Interviewer: The target is a phage gp6-like head-tail connector family protein from Rickettsia bellii.

Target sequence: MILGLIDAAITAAENFTKLNFISKQIKFVCNIYGKREFLLKYNPVLRILKVTKKFKDQENEITLDDYVIDQNILALTKSLNNEELTVEYISGYDKDNIPHAIKHGIMLHIAEMYDRQAQNCVGLSKEVKNLYLPYRNIRM

Starting binder: QRPLERYEVVLPRRERERLARRYRENPASLTFEQLVDVIDDGRERWVPATVTFEMLSDGRWRATIREIQ

Here is the predicted structure of the unmutated complex.
């Protein structure tokens, strides 16, 4: 029973915030069109695995000297005349880096579900929602 | 037309089941409009976009984002 409540609370928090708590591998693809900055929409960005450029069906891996990552923004250090950028990365949290407000909201939600007398609230309580709102990602 | 962005991801079973439920309840719900964040010259802005989810032949899911102009 308690393991089921933990899983339900984590799922509800993920659904509300649109953040990936359980790490997953993402492949992002976009056209460069002279841009040097690219915003990654599956958040948070935990680790970059591989960055590739494509020009006329030729793919080349970009080395660490050719880009920087700041949170979810990937920035190329040089202008590239390439048609397509591919970024493979892990989206999710390291267990030690989950924000305290998220952890607290999950624990509070579990307590609310466990206490059946408090079950008059439909879905997430206002208190739990308020803990999650600053982290809500309205991007998909 | 604005540049195309794509994401490909292996979804955990629960997320796959959620998307399948959205499809069964409203098949059009796998294509929808939403404000998305873009970055331009160091500045973030929110633009309307069409987002489409589709399952690839190898079981991965693709989210395609097209800016609406």
């Amino acid at each position: 029973m308690i393991l089921g409540l933990i899983d339900a609370a984590i799922t509800a928090a993920e659904n509300f915030t649109k953040l990936n708590f359980i790490s997953k591998q993402i492949k992002f693809v976009c056209n460069i069109y002279g841009k040097r900055e690219f915003l990654l929409k599956y958040n948070p960005v935990l680790r970059i695995l591989k960055v590739t450029k494509k020009f006329k069906d030729q793919e080349n891996e970009i080395t660490l000297d050719d880009y920087v990552i700041d949170q979810n923004i990937l920035a190329l250090t040089k202008s590239l005349n390439n048609e397509e950028l591919t970024v493979e990365y892990i989206s999710g949290y390291d267990k030690d880096n989950i924000p305290h407000a998220i952890k607290h909201g999950i624990m509070l939600h579990i307590a609310e579900m466990y206490d059946r007398q408090a079950q008059n609230c439909v879905g997430l309580s206002k208190e739990v929602k308020n803990l999650y709102l600053p982290y809500r990602n309205i991007r998909m | 037309q604005r540049p195309l962005e794509r994401y490909e991801v292996v979804l955990p079973r629960r997320e796959r089941e959620r998307l399948a439920r959205r499809y069964r309840e409203n098949p059009a719900s796998l294509t929808f409009e939403q404000l998305v964040d873009v970055i331009d010259d160091g500045r973030e802005r929110w633009v309307p976009a069409t987002v489409t989810f589709e399952m690839l032949s190898d079981g991965r899911w693709r989210a395609t984002i097209r800016e609406i102009q």

Designer: Every structure and binding outcome here is computed rather than measured.

Interviewer: What happens on changing the binder's aspartate 41 to valine?

Designer: This loop residue only grazes target Glu37. The swap is predicted to be harmless but no improvement. Valine is equally peripheral, which probably explains why. We keep aspartate.

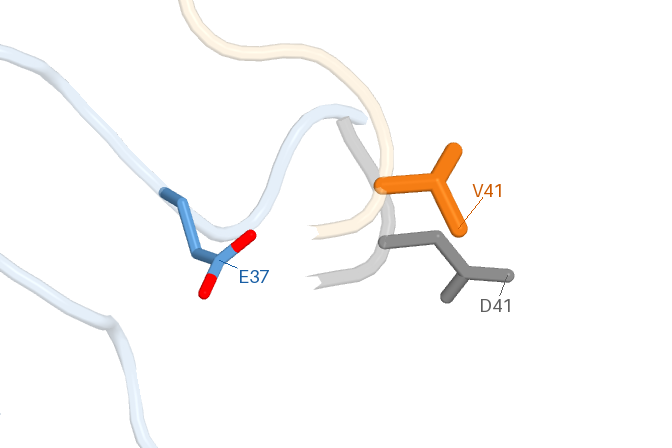
Aspartate 41 to valine near target Glu37, with the old side chain gray, the new orange and target residues blue. Dashes in these pictures mark polar contacts in a single prediction; a bond that most other predictions lack is treated as absent in the text.

Interviewer: And proline 3 to phenylalanine with leucine 4 to isoleucine?

Designer: In the binder's first strand, Pro3 has no consistent partner, and Leu4 skims target Cys30 and Asn31. Predicted binding is stronger, making this the working design. Both new residues touch the target only lightly, while binder Ile65 gains contact with target Met140. Neither swap can be credited alone.

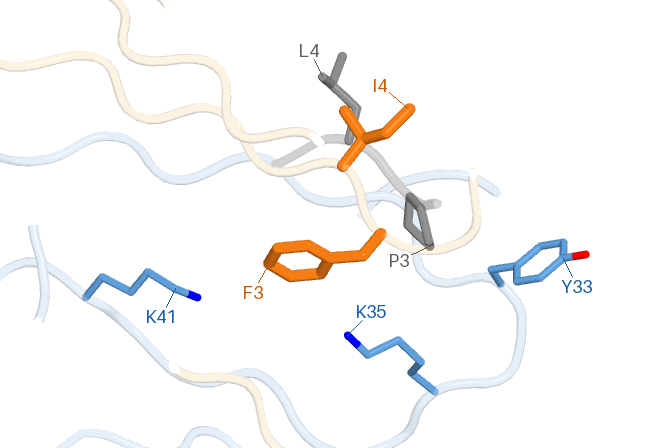
Proline 3 to phenylalanine and leucine 4 to isoleucine, with target Tyr33, Lys35 and Lys41.

Interviewer: Glutamate 8 to alanine?

Designer: This first-strand glutamate lies against target Lys27, their backbones hydrogen-bonded. The calculation strongly disfavors the swap, and no reliable pose emerges. Alanine retains the backbone groups, so the long side chain probably matters.

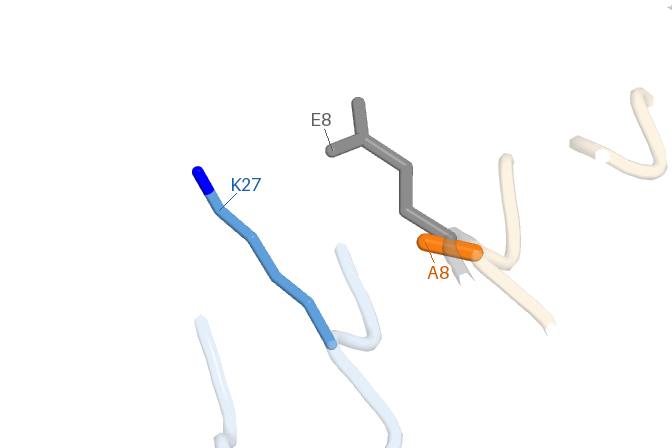
Glutamate 8 to alanine, overlaid on the earlier pose beside target Lys27.

Interviewer: Arginine 6 to lysine?

Designer: Binder Arg6 rests on target Val29, pairs with its backbone and forms a salt bridge with target Glu84. Predicted binding is much weaker, with the binder's placement uncertain. Positive charge alone apparently cannot replace arginine's reach and broad tip.

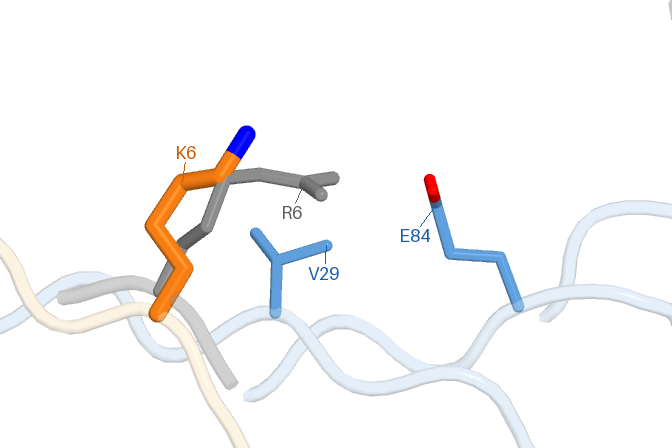
Arginine 6 to lysine, overlaid on the earlier pose beside target Val29 and Glu84.

Interviewer: What about glutamate 8 to glutamine?

Designer: Here again is the partner of target Lys27. The predicted effect is strongly negative, leaving no trustworthy pose. Glutamine is similar in size but neutral, suggesting that charge matters beside that lysine.

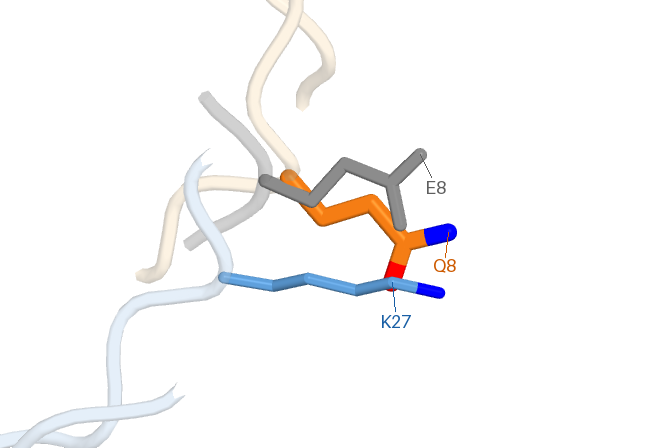
Glutamate 8 to glutamine, overlaid on the earlier pose beside target Lys27.

Interviewer: Glutamate 5 to valine?

Designer: From the first strand, it contacts target Phe28 and forms a salt bridge with target Lys41. The swap is predicted to weaken binding greatly. The pose becomes uncertain, plausibly because valine cannot supply that charge pair.

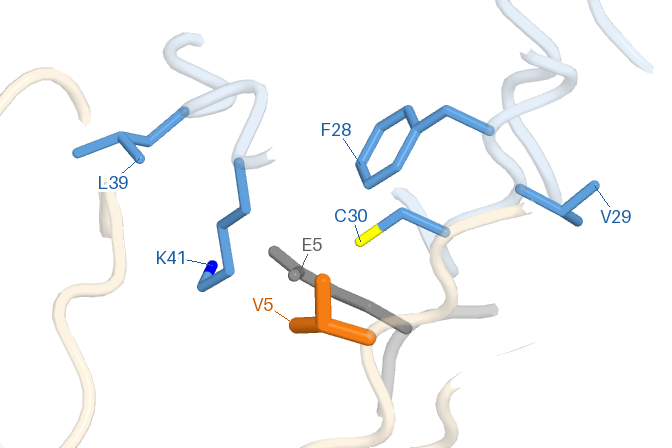
Glutamate 5 to valine, overlaid on the earlier pose beside target Phe28 and Lys41.

Interviewer: Aspartate 37 to methionine?

Designer: This second-strand residue sits against target Leu39, with a backbone hydrogen bond to target Lys41. Predicted binding is much stronger, and this becomes the working design. Methionine keeps both contacts and reaches target Arg139; its long nonpolar chain probably suits the leucine better than a charge does. Binder Phe3 settles onto target Cys30 and Asn31, and binder Trp46 onto target Arg139, although binder Arg6 loses its salt bridge and some other packing disappears.

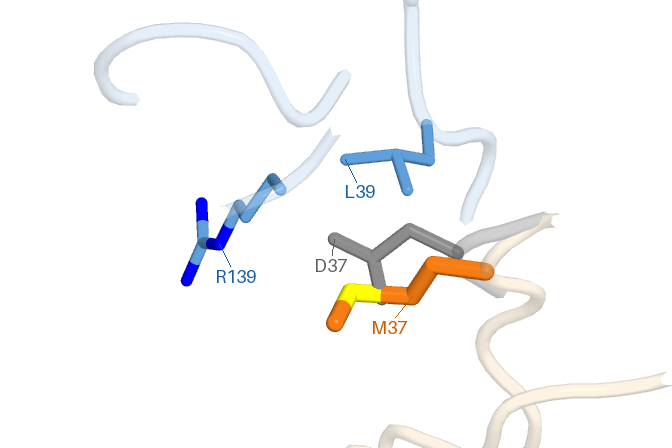
Aspartate 37 to methionine, with target Leu39 and Arg139.

Interviewer: Arginine 6 to isoleucine together with tyrosine 7 to isoleucine?

Designer: Binder Arg6 still pairs with target Val29. Binder Tyr7 nestles among target Ile26, Phe28, Lys41 and Tyr42, hydrogen-bonding to the lysine's backbone. The pair is predicted to be very harmful, with no dependable pose. Losing the ring may contribute, but the two effects cannot be separated.

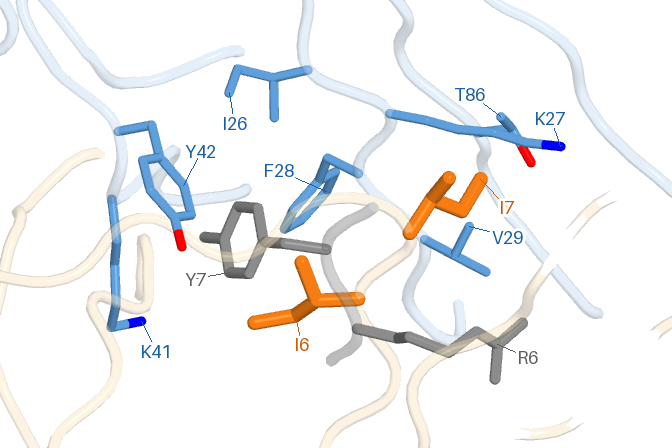
Arginine 6 to isoleucine and tyrosine 7 to isoleucine, overlaid on the earlier pose near target Phe28, Val29 and Lys41.

Interviewer: Tyrosine 7 to arginine, by itself?

Designer: The tyrosine occupies that largely nonpolar patch around target Phe28. This design is heavily disfavored by the calculation and cannot be placed reliably. Arginine probably fits poorly, and it brings positive charge near target Lys41.

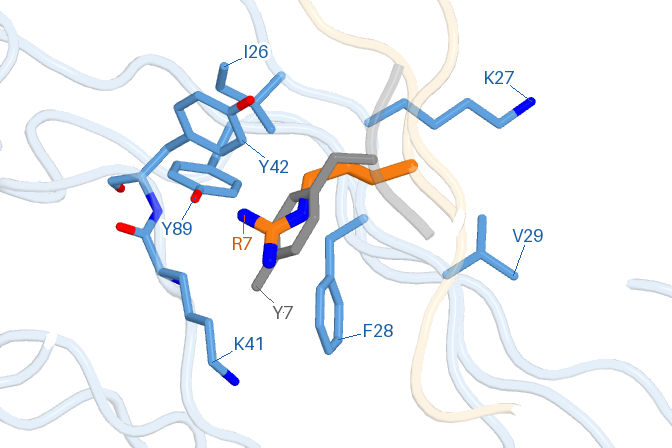
Tyrosine 7 to arginine, overlaid on the earlier pose near target Phe28, Lys41 and Tyr42.

Interviewer: Glutamate 5 to lysine?

Designer: That glutamate makes the salt bridge to target Lys41. Predicted binding is far weaker, and the pose is unresolved. As with valine, the missing negative charge is a likely cause, perhaps compounded here by repulsion.

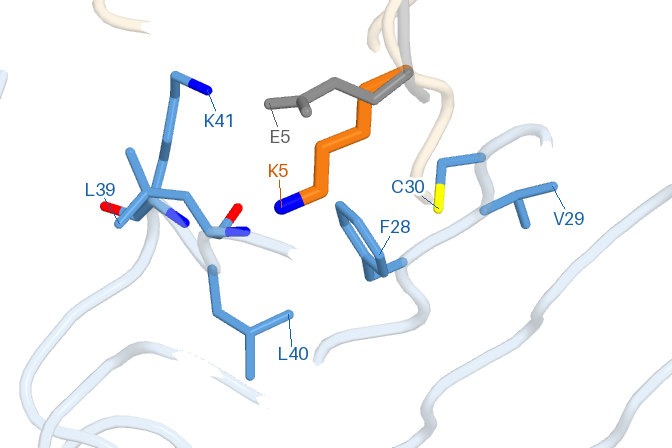
Glutamate 5 to lysine, overlaid on the earlier pose beside target Phe28 and Lys41.

Interviewer: How about tyrosine 7 to phenylalanine?

Designer: Tyrosine offers both ring packing and a hydrogen bond to target Lys41's backbone. The predicted effect is sharply negative, with no convincing pose. Only the hydroxyl is removed, which suggests that its hydrogen bond is important.

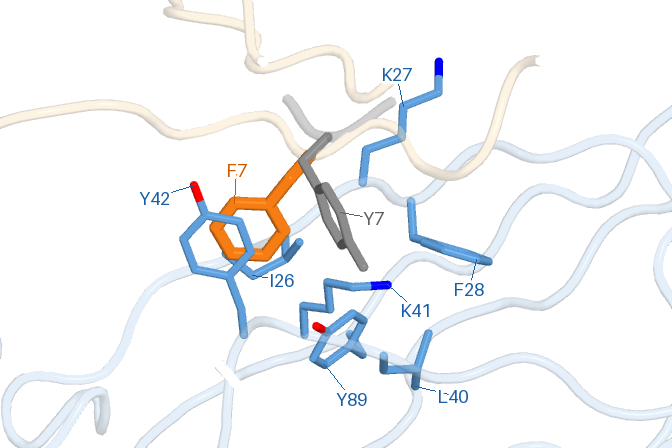
Tyrosine 7 to phenylalanine, overlaid on the earlier pose near target Phe28, Lys41 and Tyr42.

Interviewer: Valine 9 to leucine?

Designer: This first-strand valine touches target Lys24 and Ile26. The swap is predicted to be helpful and joins the working design. Leucine keeps target Ile26 and trades Lys24 for Tyr42, probably through its longer reach. In the binder's first helix, Arg14 now meets target Lys18, while Glu15 leans on and hydrogen-bonds to target Tyr42.

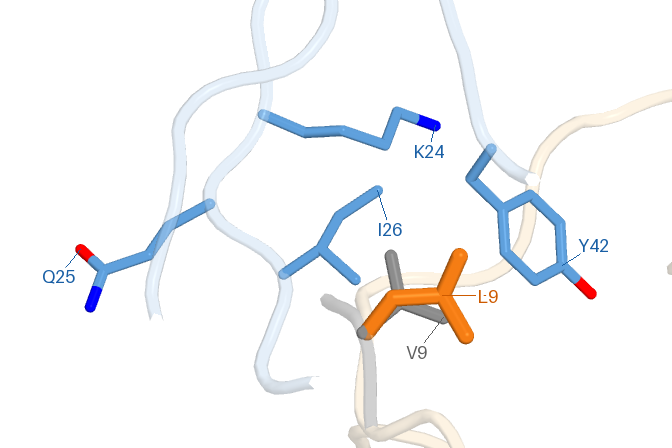
Valine 9 to leucine, with target Lys24, Ile26 and Tyr42.

Interviewer: Leucine 35 to isoleucine?

Designer: From the second strand, it merely brushes target Met140. The swap is predicted to weaken binding greatly. Isoleucine has no lasting target contact, the helix loses its packing against target Lys18 and Tyr42, and binder Met37 loses a backbone hydrogen bond to target Arg139. The local contacts don't explain so large an effect.

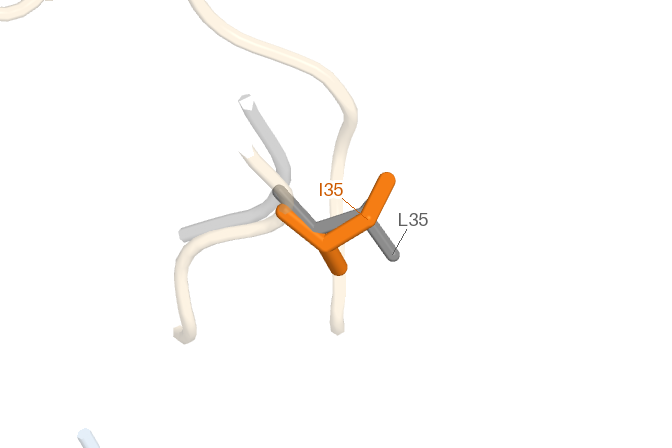
Leucine 35 to isoleucine, with no target residue close enough to draw.

Interviewer: Glycine 42 to lysine?

Designer: This loop glycine makes a backbone hydrogen bond to target Glu37. The calculation strongly disfavors lysine and gives no clear pose. The loop may need glycine's backbone freedom, or lack room for a side chain.

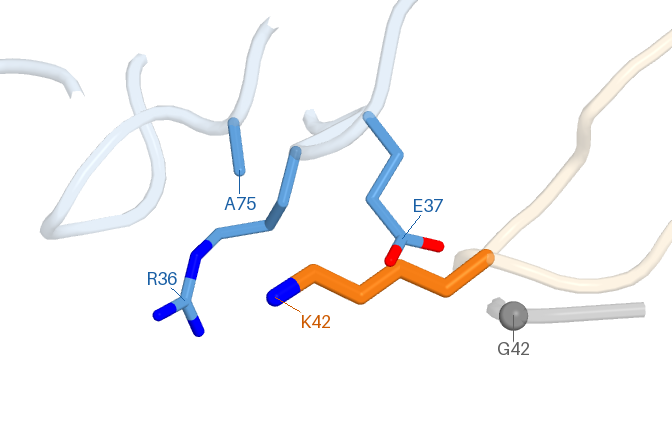
Glycine 42 to lysine, overlaid on the earlier pose near target Arg36, Glu37 and Ala75.

Interviewer: Glutamate 8 to aspartate?

Designer: Glutamate both lies along target Lys27 and bonds to its backbone. Predicted binding is much weaker. Aspartate keeps the bond but loses the packing. The helix also loses contacts with target Lys18 and Tyr42, while new links to target Gln25 and Asp7 apparently fail to compensate. Taken with alanine and glutamine, this suggests that both length and charge matter.

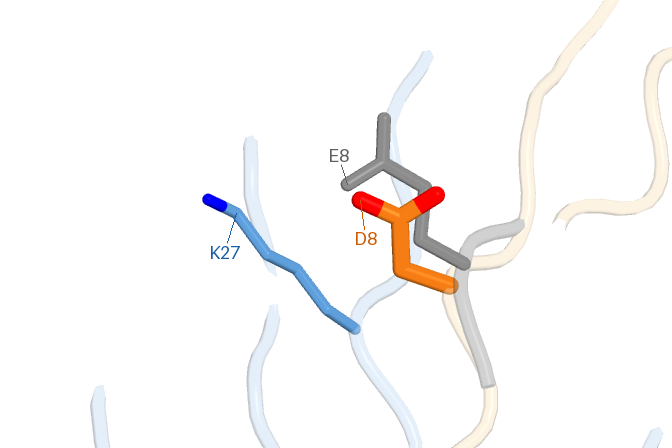
Glutamate 8 to aspartate, with target Lys27.

Interviewer: Arginine 14 to lysine?

Designer: This helix arginine rests against target Lys18. The predicted effect is negative. Lysine finds no steady partner, and binder Glu15 lets go of target Tyr42, though binder Tyr7 gains a hydrogen bond to target Leu39's backbone. Arginine's reach may help seat the helix.

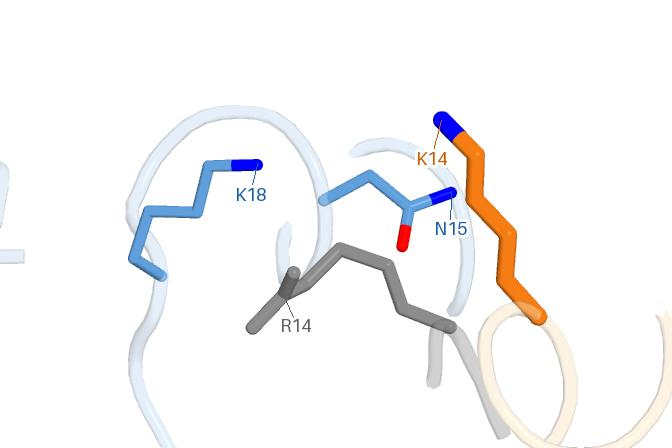
Arginine 14 to lysine, with target Asn15 and Lys18.

Interviewer: Glutamate 8 to glutamine with valine 10 to tyrosine?

Designer: Binder Glu8 pairs with target Lys27, while Val10, in a binder loop, grazes target Lys24. Together the swaps are predicted to be very harmful, leaving placement uncertain. Glutamine alone was strongly disfavored earlier and may suffice to explain this; tyrosine's own effect is unknown.

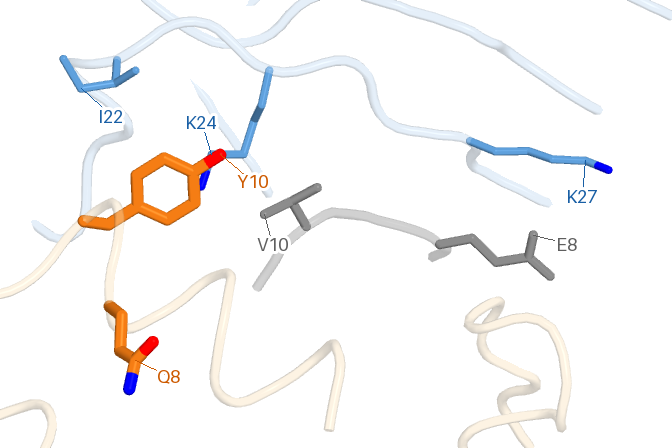
Glutamate 8 to glutamine and valine 10 to tyrosine, overlaid on the earlier pose near target Lys24 and Lys27.

Interviewer: Which design comes out best?

Designer: The one combining proline 3 to phenylalanine, leucine 4 to isoleucine, aspartate 37 to methionine and valine 9 to leucine. Its predicted binding is much stronger than the starting binder's, and its interface is modelled with confidence.

Final binder: QRFIERYELVLPRRERERLARRYRENPASLTFEQLVMVIDDGRERWVPATVTFEMLSDGRWRATIREIQ

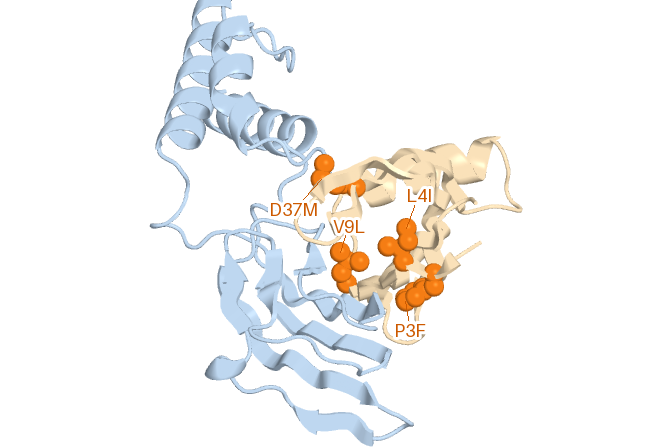
The final complex, with the target pale blue, the binder pale orange and the changed side chains as orange spheres.

Interviewer: So what does this target want from a binder?

Designer: The predictions favor a strand paired with the backbone of target Lys27 and Val29. On that binder strand, they favor acidic Glu5 facing target Lys41, Arg6 over target Val29, Tyr7 with both ring and hydroxyl, and the long, acidic Glu8 beside target Lys27.

They also favor longer nonpolar side chains at two binder positions: Leu9 against target Ile26 and Tyr42, and Met37 against target Leu39 and Arg139. Binder Phe3 and Ile4 are favored as a pair, while binder Arg14 and Glu15 link the helix to target Lys18 and Tyr42.

The predictions argue against removing the binder's negative charges at positions 5 and 8, putting lysine in place of its Gly42, or assuming that similar residues are interchangeable. Even conservative swaps are disfavored at binder positions 6, 7, 8, 14 and 35.